Q: The target is a bacterial TfoX/Sxy family protein: MPYNEALAEKVRRALAGTEGLTEKKMFGGVAFLVDGAMCVGVDKDDLIVRCAKEETDALLAQEGVREFDLYGGRPMKGWLLLGPEATGTAAGFTAWIDFARGQALRPQKSAGRRPKTP

The starting antibody Fv, with heavy (HC) and light (LC) chains each numbered sequentially, is: VH: EVQLVESGGGLVQPGGSLRLSCAASGFTYIINPMHWVRQAPGKGLEWVASIGYYAGFAYYADSVKGRFTISADTSKNTAYLQMNSLRAEDTAVYYCARANIKKGSLYWGQGTLVTVSS VL: DIQMTQSPSSLSASVGDRVTITCRASQSTDNPVAWYQQKPGKAPKLLIYSDTTLQSGVPSRFSGSRSGTDFTLTISSLQPEDFATYYCQQHYDGSITFGQGTKVEIK

Backbone model:
């Protein structure tokens, strides 16, 4: 399978009880959404998370954090790819899941979230 | 070089309140959690509370839930522990610690003494 | 929650002795364990991280190992400066768990 099912299960357990949480199978991976917006994606052994566009470069400087490129595209500001060096310890995994959950629970001005209309 | 400096300890009567501060410096890692760990005289290390990147993601030991509140001001790289309804058993040295998420270990401050006594 | 059960709670030893301290996790995880040394009035000092990796500046007489849910700190030849209290630590689900501590005293 194109994604690590044990990692996805870890994410599922960590996000359990989050209001509005849903799962969606994606090409090659699985996405965990909060109120329809992407919270955490699992692709192979990596996590995909959102961030504020202006924070992208600072976060990319952290170990195990890489640029995320949308399927077949160029790297995107506001998105991060987290490898095993970032998430392989319980401390790192929890820190990044909490980060991702916080992003999904807060309004983001331009982090790639689809605008909601009344 | 990572440095953590606690302040705000002192003598307080049972039922009183105290606020501890932990100023961090030398950090390049903005998502690393901050923790409070305490040690009663002659006793072992006891985890008290943790806070991640977002203030809404705080965790507490059962012994302090409802009485203590951890918070952070990321612009000042400072964590706080508001301690209310203090009891004699809260007497301890309170250490600030920050996660080293790569190693799964902690950076430690020097500690600040809280004494709860009539 | 994971509990870390540390043994022994104390021991008496002579300089030159081999000392072994064990922590047992209450359930199996991949979470790495760190070991700390603490002297009276001081903050804990990191000795070992990731079960077996020696922290920079720590003498090679210290070593760590893991077997299943059992984690071991070994001091191969105890020195006068090694009389202290030792703790294991594991990070779990947003919290931190410490062993109860092992006080190593001069015989």
């Amino acid at each position: 399978m194109p994604y690590n099912e044990a990692l996805a299960e870890k994410v599922r357990r960590a996000l359990a009880g989050t209001e509005g949480l849903t799962e969606k199978k994606m090409f090659g991976g699985v996405a965990f959404l909060v109120d329809g917006a992407m919270c955490v994606g699992v692709d192979k052994d990596d996590l995909i998370v959102r961030c504020a566009k202006e924070e992208t470069d600072a976060l990319l400087a952290q170990e195990g954090v890489r640029e995320f490129d949308l399927y077949g595209g160029r790297p995107m500001k506001g998105w991060l790819l987290l490898g095993p060096e970032a998430t392989g310890t319980a401390a790192g995994f929890t820190a990044w899941i909490d980060f991702a959950r916080g992003q999904a629970l807060r309004p983001q001005k331009s982090a790639g979230r689809r605008p909601k209309t009344p | 070089e990572v440095q953590l400096v606690e302040s705000g300890g002192g003598l307080v009567q049972p039922g009183g309140s105290l606020r501890l501060s932990c100023a961090a410096s030398g950090f390049t890692y903005i998502i690393n959690p901050m923790h409070w760990v305490r040690q009663a005289p002659g006793k072992g290390l006891e985890w008290v509370a943790s806070i991640g990147y977002y203030a809404g993601f705080a965790y507490y030991a059962d012994s302090v839930k409802g009485r203590f509140t951890i918070s952070a001001d990321t612009s000042k790289n400072t964590a706080y522990l508001q301690m209310n309804s203090l009891r004699a058993e809260d007497t301890a040295v309170y250490y600030c610690a920050r996660a080293n998420i790569k190693k799964g270990s902690l950076y430690w401050g020097q500690g600040t003494l809280v004494t709860v006594s009539s | 929650d994971i509990q870390m059960t540390q043994s022994p709670s104390s021991l008496s030893a002579s300089v030159g002795d081999r000392v072994t301290i064990t922590c047992r996790a209450s359930q199996s995880t991949d979470n790495p364990v760190a070991w700390y040394q603490q002297k009276p009035g001081k903050a804990p000092k990191l000795l070992i991280y990731s079960d077996t990796t020696l922290q920079s500046g720590v003498p090679s007489r210290f070593s760590g190992s893991r077997s299943g849910t059992d984690f071991t700190l070994t001091i191969s030849s105890l020195q006068p400066e090694d009389f202290a209290t030792y703790y294991c630590q594991q990070h779990y689900d947003g919290s931190i768990t410490f062993g109860q501590g092992t006080k190593v005293e001069i015989k």

A: Every structure and binding outcome here is a computed prediction, not an experimental measurement.

Q: What does HC G56D, in CDR-H2, do in the first round?

A: It is predicted to bind much more tightly and becomes the parent sequence. Glycine has no steady contact, whereas HC Asp56 rests against target Leu105 and forms a salt bridge with Arg106, just past a helix end. Having a side chain that reaches this patch probably helps.

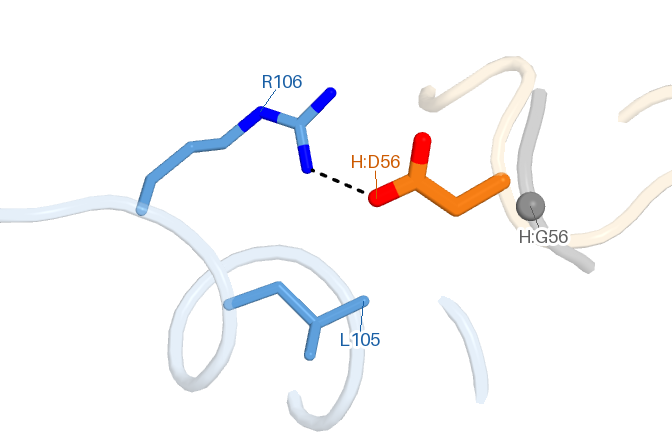
HC G56D beside target Leu105 and Arg106, with the old side chain gray, the new one orange and target residues blue. Only one of the repeated predictions is pictured each time, with dashes for its possible hydrogen bonds; the description keeps to bonds found in a majority of the models.

Q: What about HC K102R with HC G104Y, both in CDR-H3?

A: Predicted binding is much weaker, so the parent sequence stays. HC Lys102 forms a salt bridge with target Glu63, and HC Gly104 grazes target Thr89 and Ala91. The variant cannot be placed reliably on the target. Tyrosine may be too bulky here, but this round cannot separate the swaps.

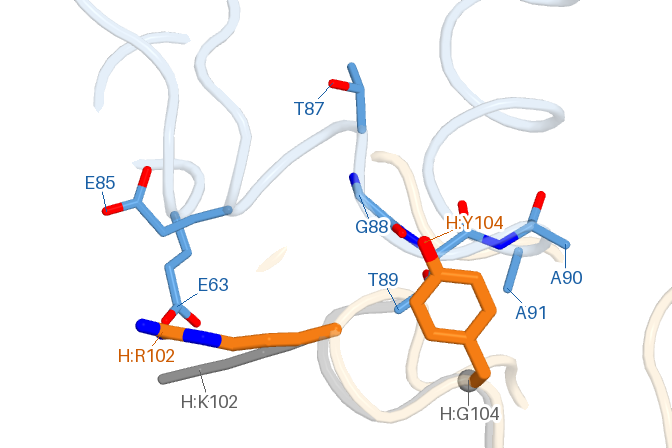
HC K102R and G104Y overlaid on the earlier pose, near target Glu63, Thr89, Ala90 and Ala91.

Q: And HC D56Q, back in CDR-H2?

A: It is predicted to bind about as tightly, and aspartate is kept. Neutral glutamine loses the salt bridge to target Arg106 and only brushes Gly102 and Leu105, while HC Ile30 gains contact with target Ala58. The salt bridge therefore seems dispensable.

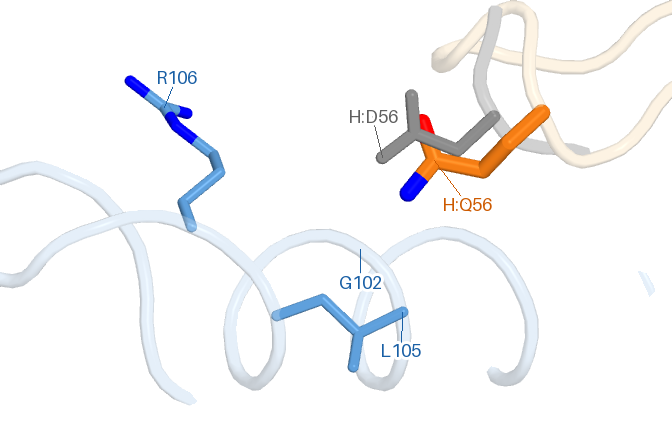
HC D56Q with target Gly102, Leu105 and Arg106.

Q: How does HC I31V in CDR-H1 fare together with HC G104D in CDR-H3?

A: The pair is predicted to bind more tightly, and both join the parent sequence. HC Val31 keeps isoleucine's hydrophobic contacts with target Trp96 and Phe99 and adds a backbone hydrogen bond to Gln62. Where glycine hardly reached, HC Asp104 lies against target Thr89 and Ala90 and hydrogen-bonds to the backbone of Ala90 and Ala91. These alanines begin a helix, where free backbone NH groups suit a carboxylate, though either swap could account for the gain.

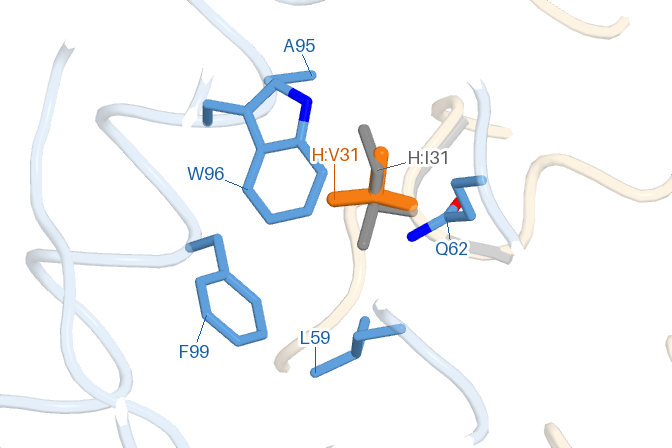
HC I31V among target Leu59, Gln62, Ala95, Trp96 and Phe99.

Q: What comes of HC I30Q in CDR-H1 plus HC D56W in CDR-H2?

A: This variant is predicted to bind far more weakly and is dropped. HC Ile30 touches target Leu59 and Gln62, with a backbone hydrogen bond to the latter; glutamine merely skims Gln62. HC Trp56 trades Leu105 contact and the salt bridge for packing against target Gly102, Arg106 and Pro115. HC Tyr53 also loses target Glu55, and HC Tyr54 loses Gly102. The large ring may displace CDR-H2, but neither swap is isolated.

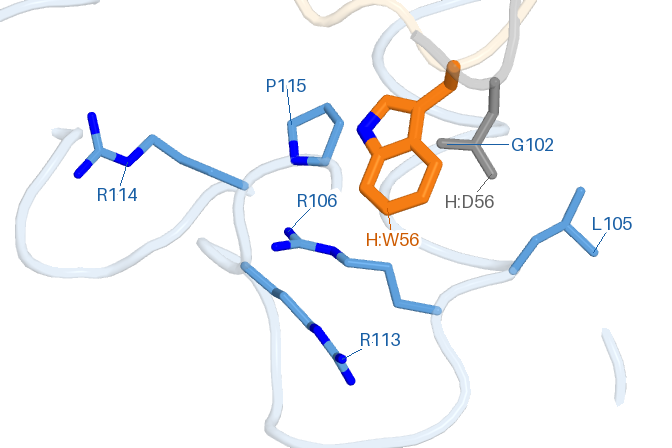
HC D56W with target Gly102, Leu105, Arg106 and Pro115.

Q: Suppose CDR-H2 takes HC Y54F and HC F57Y?

A: Weaker binding is predicted, and neither is kept. Without its hydroxyl, HC residue 54 loses the hydrogen bond to target Gln103 and shifts from Gly102, Gln103 and Arg106 toward Glu55 and Leu59, retaining Phe99. HC Phe57 spans target Asp98, Arg101, Gly102 and Leu105, but tyrosine meets only Asp98. HC Tyr53 loses target Glu55 and Phe99. Although HC Asp56 picks up target Gly102 and Gln103, the rings together appear to fit less well.

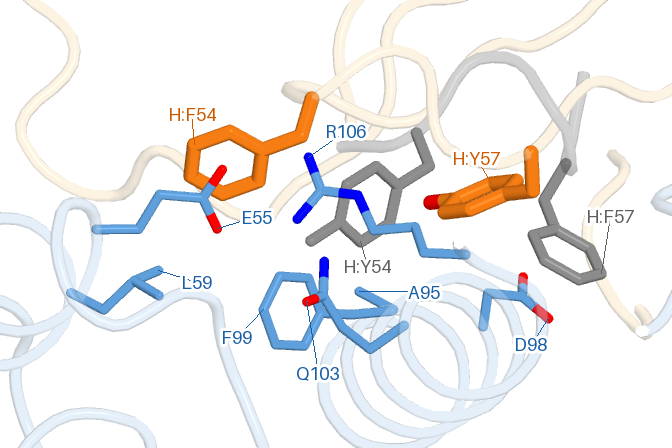
HC Y54F and F57Y with target Glu55, Leu59, Asp98, Phe99, Gln103 and Arg106.

Q: What happens with HC Y54R alone?

A: Predicted binding is essentially level, so tyrosine stays. Arginine gives up contact with target Phe99, Gly102 and Gln103 and makes a salt bridge with Glu55, but sits near the like charge of Arg106. HC Tyr59 gains a hydrogen bond to target Arg101, and HC Asp56 moves from Leu105 to Gly102. Gains and losses plausibly cancel.

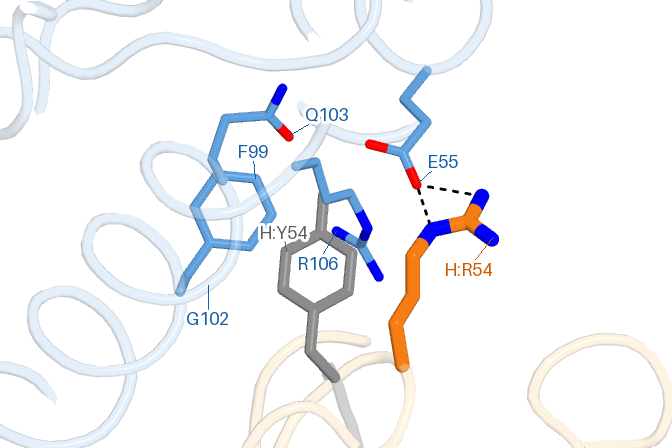
HC Y54R with target Glu55, Phe99, Gly102, Gln103 and Arg106.

Q: And HC P33H, in CDR-H1?

A: This swap is predicted to bind more tightly and enters the parent sequence. Proline touches only target Ala95. Histidine covers Thr94, Ala95 and Asp98 on the same helix and hydrogen-bonds to Asp98. HC Val31 also gains target Ala95, while HC Lys102 loses packing against Glu63 but keeps its salt bridge. A ring able to donate a hydrogen bond seems well matched to this acidic spot.

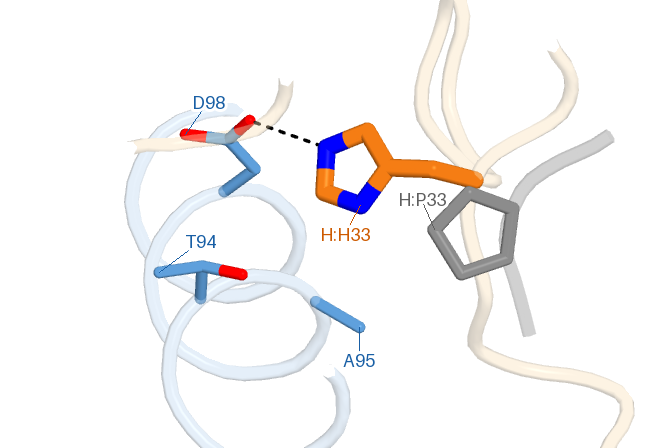
HC P33H facing target Thr94, Ala95 and Asp98.

Q: What follows from HC F57D in CDR-H2 with HC D104L in CDR-H3?

A: The prediction is much weaker binding, and both are discarded. No dependable pose emerges, so the new contacts are unknown. Aspartate replaces the ring lying along the target helix and could repel Asp98, while leucine's side chain cannot hydrogen-bond to the backbone of target Ala90 and Ala91. Either or both could be responsible.

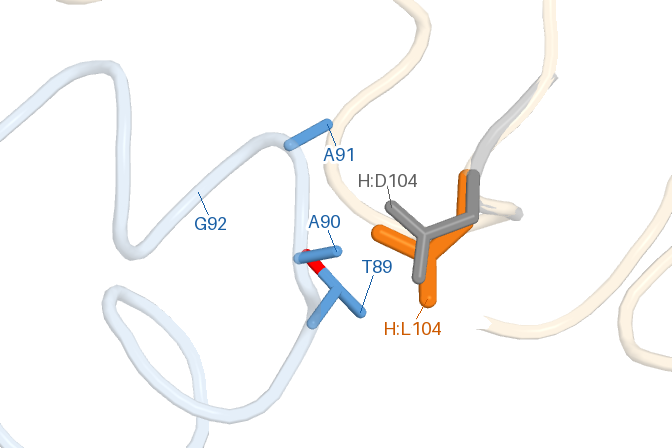
HC D104L overlaid on the earlier pose, with target Thr89, Ala90, Ala91 and Gly92.

Q: How does HC K102R behave by itself?

A: It is predicted to bind much like the parent sequence, which keeps lysine. Both basic residues form the salt bridge with target Glu63, though HC Ile30 loses target Ala58. This suggests HC G104Y was the main problem in the earlier pairing, although the parent sequence has since changed.

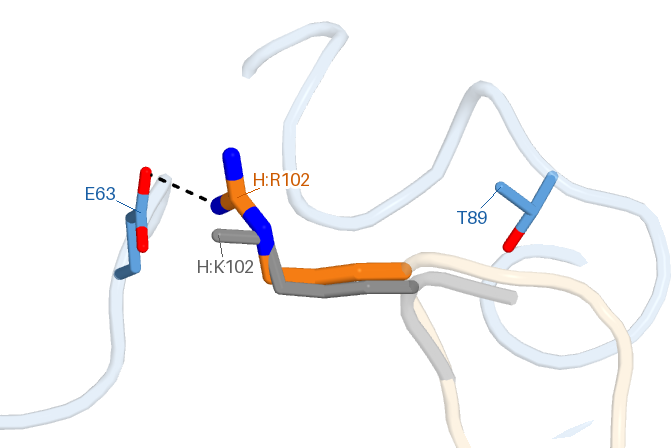
HC K102R with target Glu63 and Thr89.

Q: What about HC I30V, in CDR-H1?

A: Predicted binding hardly moves, and isoleucine remains. The shorter valine loses target Ala58 but keeps the packing and backbone hydrogen bond with Gln62, and HC Lys102 regains packing against target Glu63. The Ala58 contact appears to matter little.

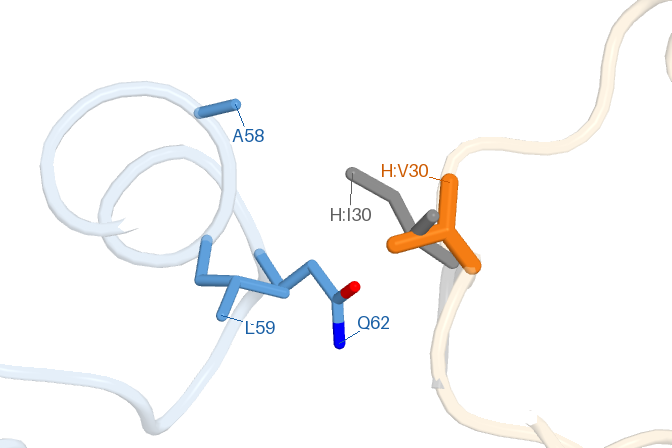
HC I30V near target Ala58, Leu59 and Gln62.

Q: And HC H33D, in the same loop?

A: It is predicted to bind more weakly, so histidine stays. Aspartate loses the packing along target Thr94, Ala95 and Asp98, along with the hydrogen bond, and puts negative charge beside Asp98. HC Tyr59 gains a hydrogen bond to target Arg101, and HC Ile30 loses Ala58. Lost coverage and repulsion probably both contribute.

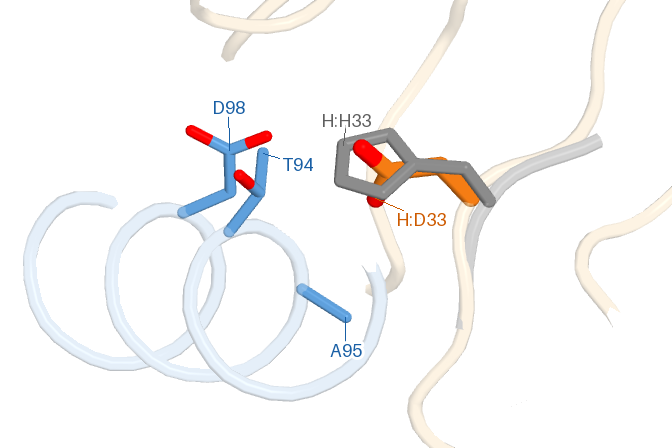
HC H33D with target Thr94, Ala95 and Asp98.

Q: Does HC I30S change anything?

A: No clear difference in binding is predicted, and the swap is left out. Serine still touches target Gln62 but loses Ala58 and the backbone hydrogen bond, while HC Tyr29 loses its hold on target Glu63. The contacts do not explain why this costs so little.

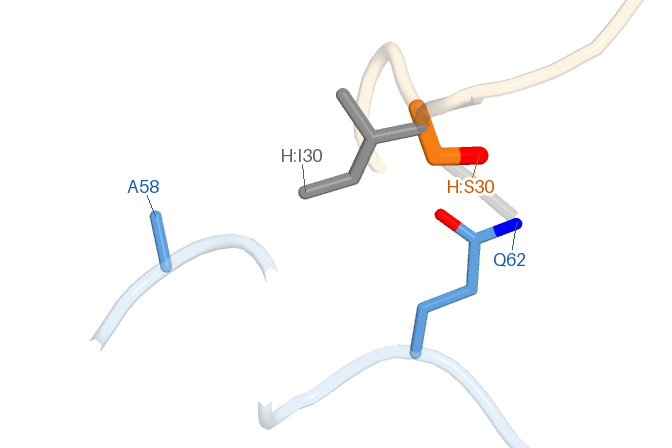
HC I30S with target Ala58 and Gln62.

Q: What does HC I30F do?

A: It is predicted to bind comparably, leaving the parent sequence unchanged. Phenylalanine loses target Ala58 and keeps both interactions with Gln62. HC Tyr29 rearranges, touching target Gln62 and exchanging its hydrogen bond to Glu63 for bonds to that residue's backbone and to Trp96. HC position 30 seems to accept very different sizes.

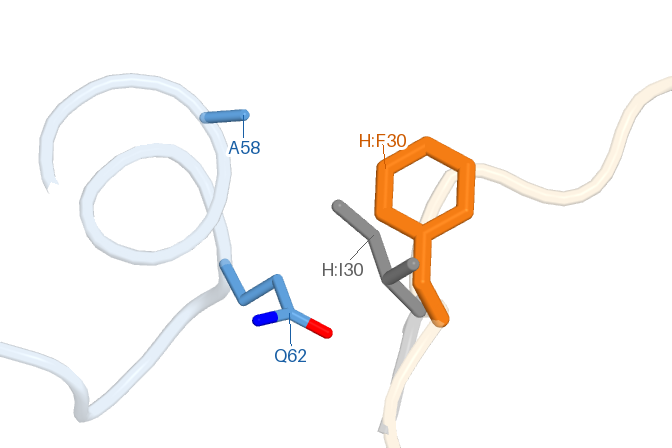
HC I30F beside target Ala58 and Gln62.

Q: And HC V31S in CDR-H1 with LC D93E in CDR-L3?

A: Together they are predicted to bind more weakly and are not adopted. HC Ser31 keeps target Trp96 and adds a side-chain hydrogen bond to Gln62, but loses valine's contacts with Ala95 and Phe99. HC Tyr29 loses target Glu63, and HC Ile30 loses its backbone bond to Gln62. LC residue 93 only grazes target Thr94 in either form, so lost hydrophobic packing is the likelier cause, though it is not isolated.

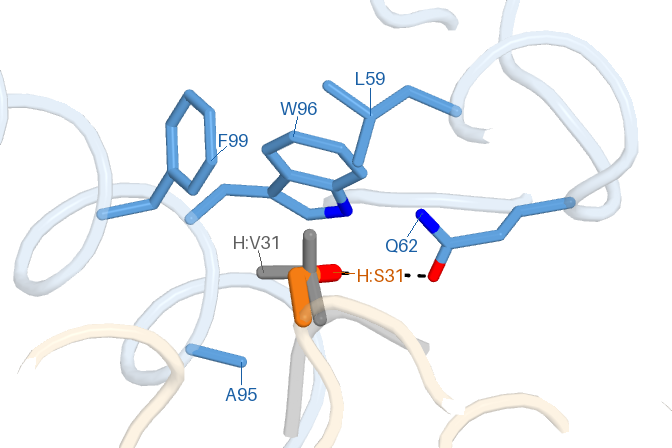
HC V31S with target Leu59, Gln62, Ala95, Trp96 and Phe99.

Q: Which design comes out best overall?

A: The one carrying HC I31V, P33H, G56D and G104D, which is predicted to bind much more tightly than the start, with a confidently modelled interface: VH: EVQLVESGGGLVQPGGSLRLSCAASGFTYIVNHMHWVRQAPGKGLEWVASIGYYADFAYYADSVKGRFTISADTSKNTAYLQMNSLRAEDTAVYYCARANIKKDSLYWGQGTLVTVSS VL: DIQMTQSPSSLSASVGDRVTITCRASQSTDNPVAWYQQKPGKAPKLLIYSDTTLQSGVPSRFSGSRSGTDFTLTISSLQPEDFATYYCQQHYDGSITFGQGTKVEIK

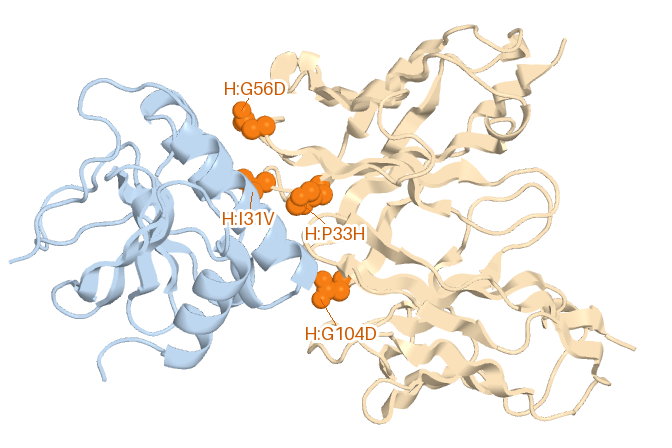
The final complex, with the target pale blue, the binder pale orange and side chains that differ from the start as orange spheres.

Q: What does this target want from a binder?

A: The predictions favor covering the target helix from Ala90 to Leu105 and its flanking loops, mostly with the heavy chain. They favor a hydrophobic residue at HC 31 against target Trp96 and Phe99, histidine at HC 33 by target Asp98, and aspartate or glutamine at HC 56 near target Leu105. Aspartate at HC 104 suits the start of the helix, and phenylalanine at HC 57 its far end, although positions 31, 57 and 104 change only in paired swaps.

Lysine or arginine serves at HC 102 opposite target Glu63, tyrosine or arginine serves at HC 54, and HC 30 is permissive. HC Tyr29, Tyr53, Tyr59 and Ile101, with LC Asn31 and His91, complete the interface but are never varied.

The predictions disfavor an acid at HC 33, next to target Asp98. On the less certain evidence of paired swaps, they also argue against tyrosine or leucine at HC 104, tryptophan at HC 56, aspartate at HC 57, serine at HC 31, and combining HC Y54F with F57Y.